Q: How does a small protein grip a site made largely of nonpolar side chains and exposed strand backbone, with only a few charges?

A: It has to cover greasy surface while giving buried polar groups hydrogen-bond partners. Here the target is a Burkholderiaceae acyl-homoserine-lactone synthase, and the binder is a 69-residue miniprotein. All structures and binding effects discussed are predictions, not measurements.

Q: The target sequence is: MQTFVHEGRQLPIAQATELARYRHRVFVEQLGWTLPSADEGIDRDAFDHDDTVYVVARDGSGEMCGCARLLPTTRPYLLETLFAELIAPDLPLPRAAAVWELSRFAASGADGGASGADGAVRR

The starting binder, our first incumbent, is: RIIVVMRGGPPVRDYERPADGRPQIFITEAPVEPRFRRIAHALLAAAARAAGIDASDEELDRTLDRLEQ

Binder L43, in the first helix, rests against target V55, V56, A57, G66, C67 and F105. Is L43→D a predicted upgrade or downgrade?

A: Neither; a sideways move. Aspartate keeps V55 and hydrogen-bonds to the target's C67 backbone, which may offset the lost packing.

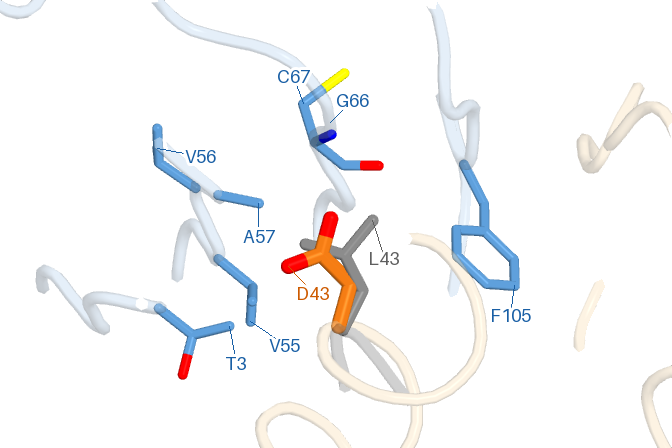
L43→D near target V55, C67 and F105, with the old side chain gray, the new one orange and target residues blue. Dashes in these pictures mark polar contacts in a single prediction; the description keeps to bonds found in a majority of the models.

Q: I25, in the binder's second strand, touches target L70. Is the I25→N mutant predicted to bind more tightly than the incumbent?

A: No; far more weakly. The binder shifts, and asparagine meets target R122 instead. A polar amide probably suits the leucine surface poorly.

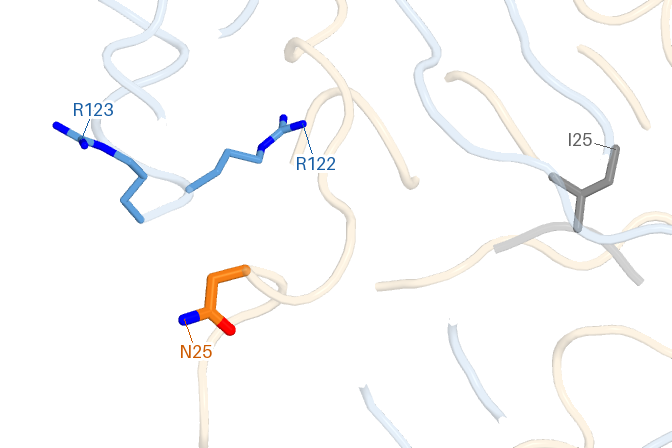
I25→N near target R122 and R123, with the old binder overlaid on the new pose.

Q: Q24, on that strand, makes backbone hydrogen bonds with target A98 and W100 and touches V99. Does Q24→I disrupt the modelled association?

A: No, it promotes it, and this mutant becomes the incumbent. Isoleucine keeps the same contacts, while binder E29 adds packing against target R104. A nonpolar side chain may simply be a better neighbor for V99.

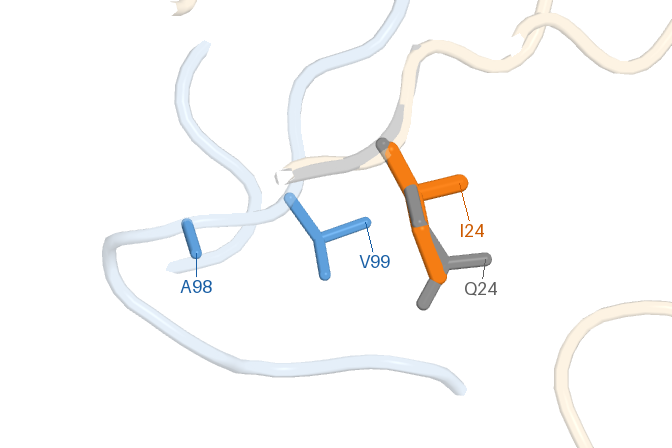
Q24→I beside target A98 and V99.

Q: Strand residue I27 contacts target L102, and helix residue L44 contacts target F105. Give me a call on I27→E with L44→V: keep, cut or indifferent?

A: Cut; predicted binding worsens greatly. Valine still reaches F105, but glutamate finds no steady partner and the binder moves. Charge beside L102 is the likelier culprit, though the substitutions come together.

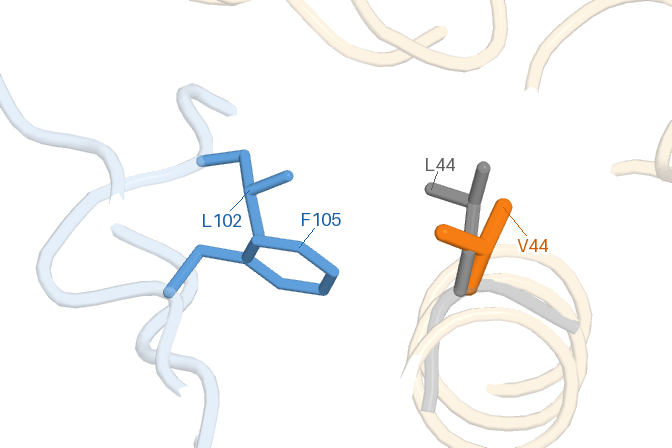
L44→V beside target L102 and F105.

Q: Loop residue R7 grazes target F83 and L86, while helix residue A40 meets target F105. Is R7→K with A40→G predicted to be stronger or weaker?

A: About on par. Lysine brushes L86 and glycine hardly reaches F105, suggesting that neither original side chain contributes much.

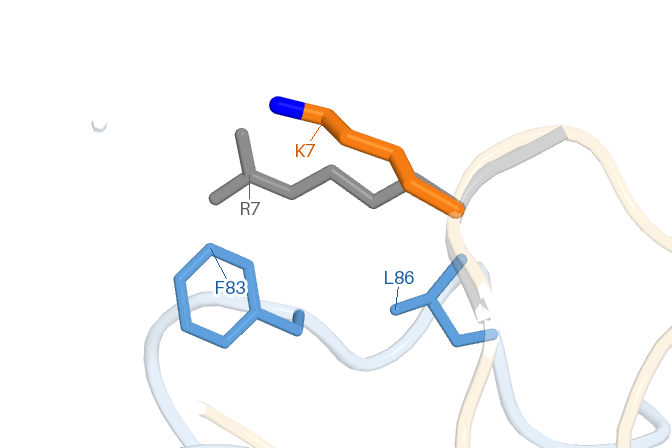
R7→K near target F83 and L86.

Q: Would I25→V, at the binder's contact with target L70, be expected to raise or lower binding?

A: Neither, most likely. Valine only skims target L70, W100 and L102. Unlike asparagine it remains nonpolar and beta-branched, which seems to matter more than size.

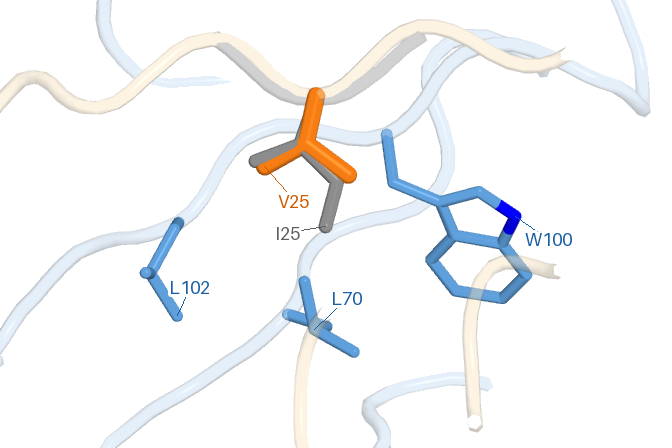
I25→V near target L70, W100 and L102.

Q: Loop residue Y15 lies against target I87, L91, P92 and P94, hydrogen-bonding to the P92 backbone; A40 touches target F105. Is Y15→E with A40→N a predicted upgrade or downgrade?

A: An upgrade, and both substitutions carry forward. Glutamate has no steady contact, and asparagine retains F105. Binder I25 gains target L102, and binder F26 gains target T73 and Y77, although binder V12 and R13 lose target A88. Releasing the loop may let the strand settle better, but neither substitution can be credited alone.

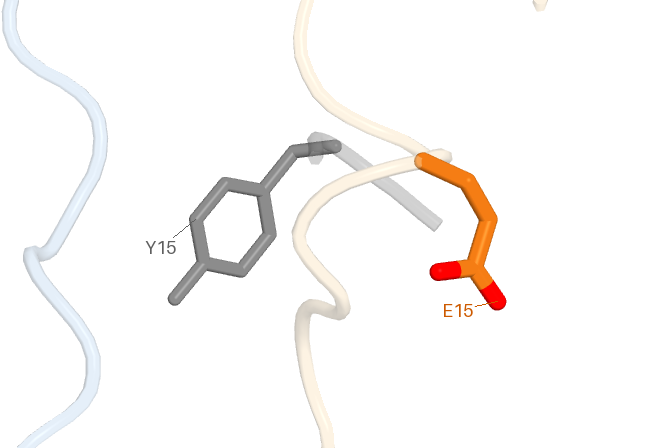
Y15→E, with the old binder overlaid on the new pose and no target residue near enough to draw.

Q: Binder L44 leans on target F105. Does L44→I bind more tightly in the prediction?

A: No, binding is essentially unchanged. Isoleucine presumably offers the ring a similar hydrocarbon surface, though binder L43 loses target V56.

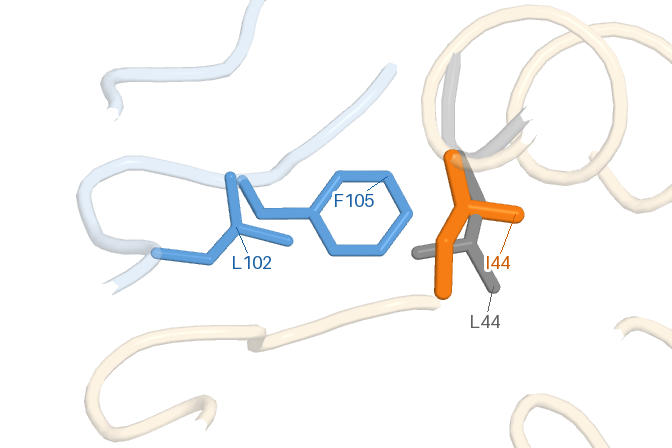
L44→I beside target L102 and F105.

Q: In the binder's loops, M6 has no regular target contact, while F36 covers target A107, S108 and G109. Does M6→L with F36→N disrupt the predicted association?

A: Yes. Leucine also lacks a steady contact, and asparagine retains only A107. Losing the ring's broad coverage is the plausible cause, though an effect of M6→L cannot be excluded.

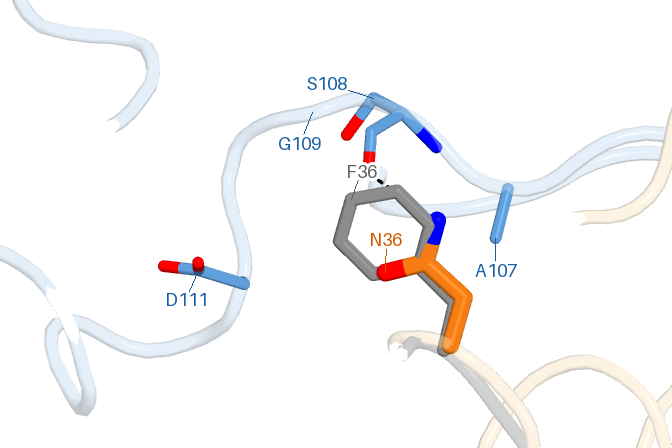
F36→N near target A107, S108 and G109.

Q: R38, in the binder's first helix, just brushes target M1. Keep, cut or indifferent on R38→E?

A: Indifferent; predicted binding is flat. Glutamate is equally peripheral, which probably explains why reversing the charge matters so little.

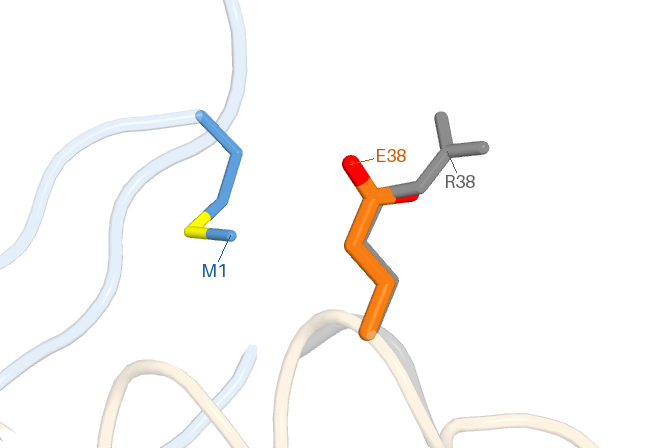
R38→E near target M1.

Q: Binder I27 sits against target L102. Is the I27→K mutant modelled as stronger or weaker than the incumbent?

A: Much weaker. Lysine makes no lasting contact, the binder shifts, and its I24 loses target V99 and the backbone bonds to A98 and W100. Together with the glutamate mutant, this suggests that hydrophobic contact here holds the strand in place and neither charge can replace it.

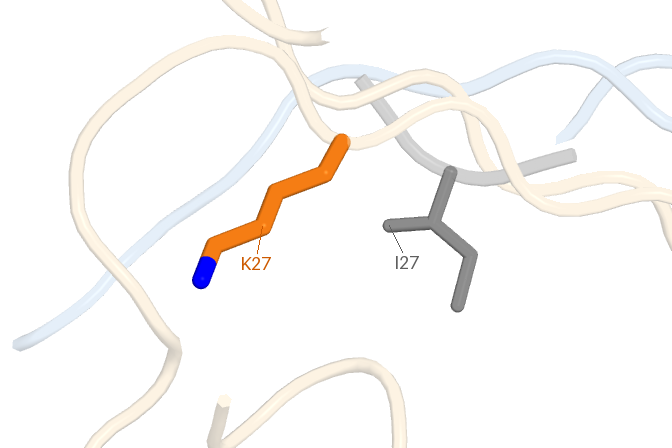
I27→K, with the old binder overlaid on the new pose and no target residue near enough to draw.

Q: Loop residue R22 grazes target A98. Binder E29 touches target W33, L78, F83 and S103, forms a salt bridge with R104, and bonds to the R104 and F105 backbone. Would R22→M with E29→S be expected to raise or lower binding?

A: Lower it, most likely. Methionine skims target A98 and V99, serine merely brushes target A117, and binder T28 loses target L79 and E101. Removing glutamate's network probably costs most, but that substitution is not isolated.

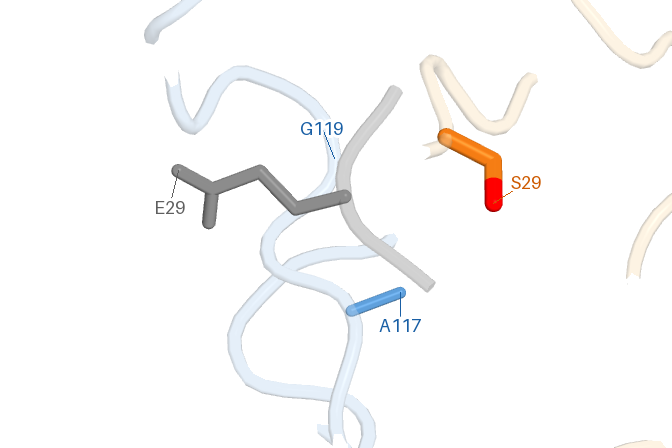
E29→S near target A117 and G119.

Q: Binder I24 pairs with the backbone of target A98 and W100 and touches V99. Is I24→L a predicted upgrade or downgrade?

A: Neither. Leucine preserves those contacts, though binder T28 loses target L79. Nonpolar character seems more important here than the branching pattern.

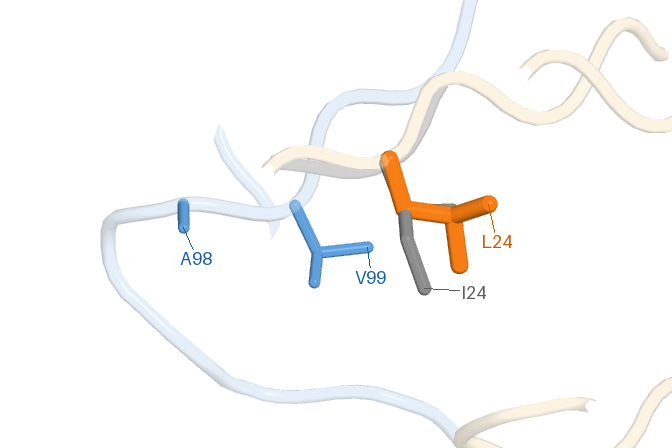
I24→L beside target A98 and V99.

Q: On the binder's first helix, N40 meets target F105 and A42 meets target M1. Is N40→Q with A42→K predicted to bind more tightly?

A: No, about the same. Both keep their partners, so there appears to be room for longer side chains. Elsewhere the binder gains target T3 but loses contacts with target A106, V56 and L70.

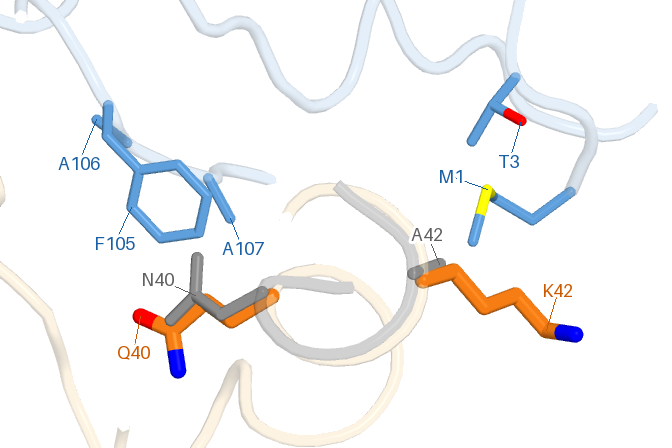
N40→Q and A42→K near target M1, T3 and F105.

Q: Binder L44 and L64, from the first and second helices, both touch target F105. Does L44→D with L64→F disrupt the modelled association?

A: Yes, severely; no reliable bound arrangement emerges, so there are no contacts to interpret. Burying a carboxylate or crowding in another ring could each disturb the helices around F105.

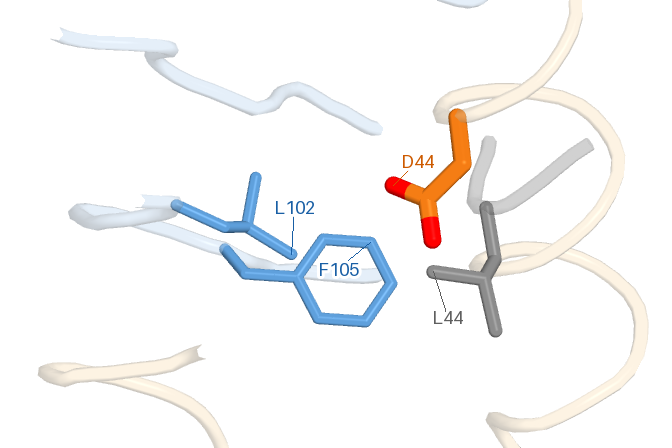
L44→D near target L102 and F105.

Q: What is the call on L44→Y, at that same contact with target F105?

A: Indifferent; predicted binding is level. Tyrosine reaches both target F105 and L102, but binder N40 loses F105 and binder T28 loses target L79. The changes may cancel.

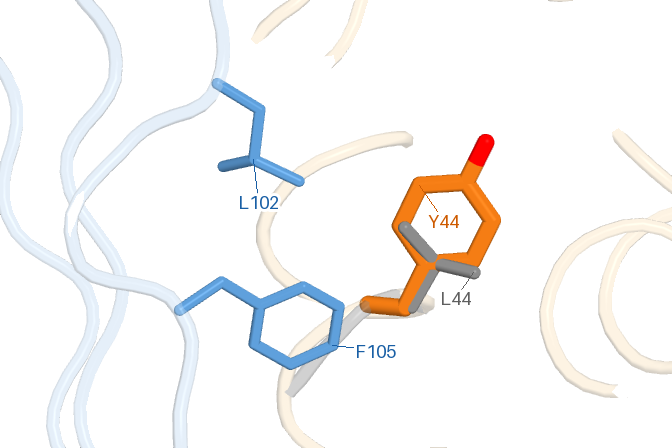
L44→Y beside target L102 and F105.

Q: In the first helix, I39 contacts target C65 and A107, while A46 lightly touches target T3, V5 and V55. Is I39→V with A46→V predicted to be stronger or weaker?

A: About on par. Binder V39 keeps both partners and V46 settles against T3 and V55, while binder I25 loses target L102. These modest nonpolar exchanges seem to bring no net gain.

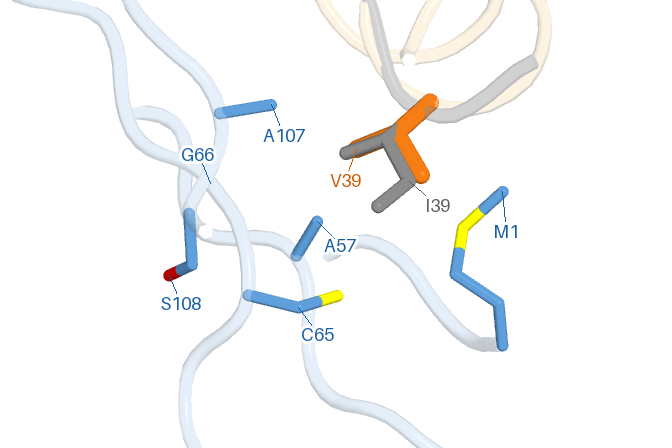
I39→V near target C65 and A107.

Q: Binder F36 spans target A107 to G109, and binder L44 touches target F105. Would F36→N with L44→P be expected to raise or lower binding?

A: Lower it greatly, and the binder's placement becomes too uncertain to describe. Proline may break the helix, compounding the loss of phenylalanine, but their shares cannot be separated.

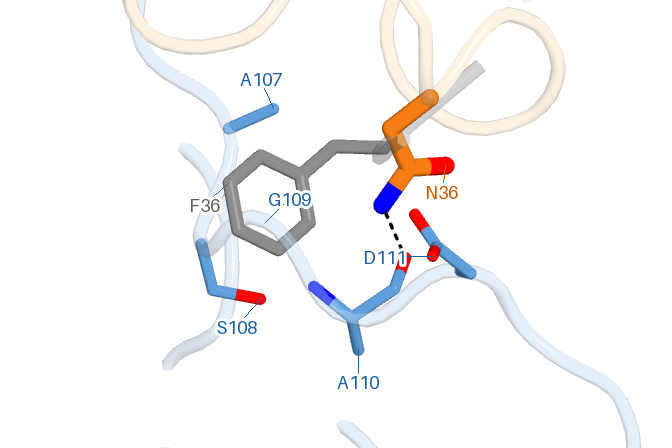
F36→N near target A107, S108 and G109.

Q: Which design is best overall?

A: The one carrying Q24→I, Y15→E and A40→N, which has a confidently modelled interface and is predicted to bind better than the start.

Its sequence is: RIIVVMRGGPPVRDEERPADGRPIIFITEAPVEPRFRRINHALLAAAARAAGIDASDEELDRTLDRLEQ

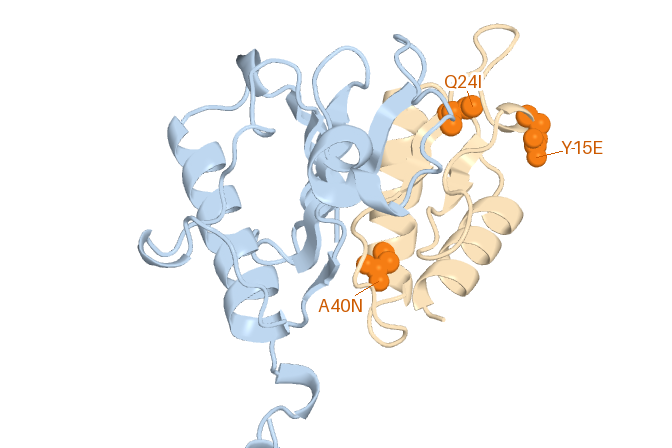
The final complex, with the target pale blue, the binder pale orange and side chains that differ from the start as orange spheres.

Q: What does this target want from a binder?

A: The predictions favor a binder strand and adjoining loop, positions 24 to 29, whose backbone pairs with the target between A98 and F105. They favor nonpolar side chains along it: isoleucine or leucine at 24, isoleucine or valine at 25, and isoleucine at 27. Binder F26 also makes broad contact, though it is never varied.

With less certainty, they favor glutamate at 29 for target R104, phenylalanine at 36 over target A107 to G109, and leucine, isoleucine or tyrosine at 44 against target F105. Binder positions 38, 40 and 42 appear tolerant, and 43 accepts aspartate with a backbone partner despite its nonpolar surroundings.

The clearest things to avoid are asparagine at 25 and charge at 27. Aspartate or proline at 44 and phenylalanine at 64 are also suspect, though each appears only alongside another substitution.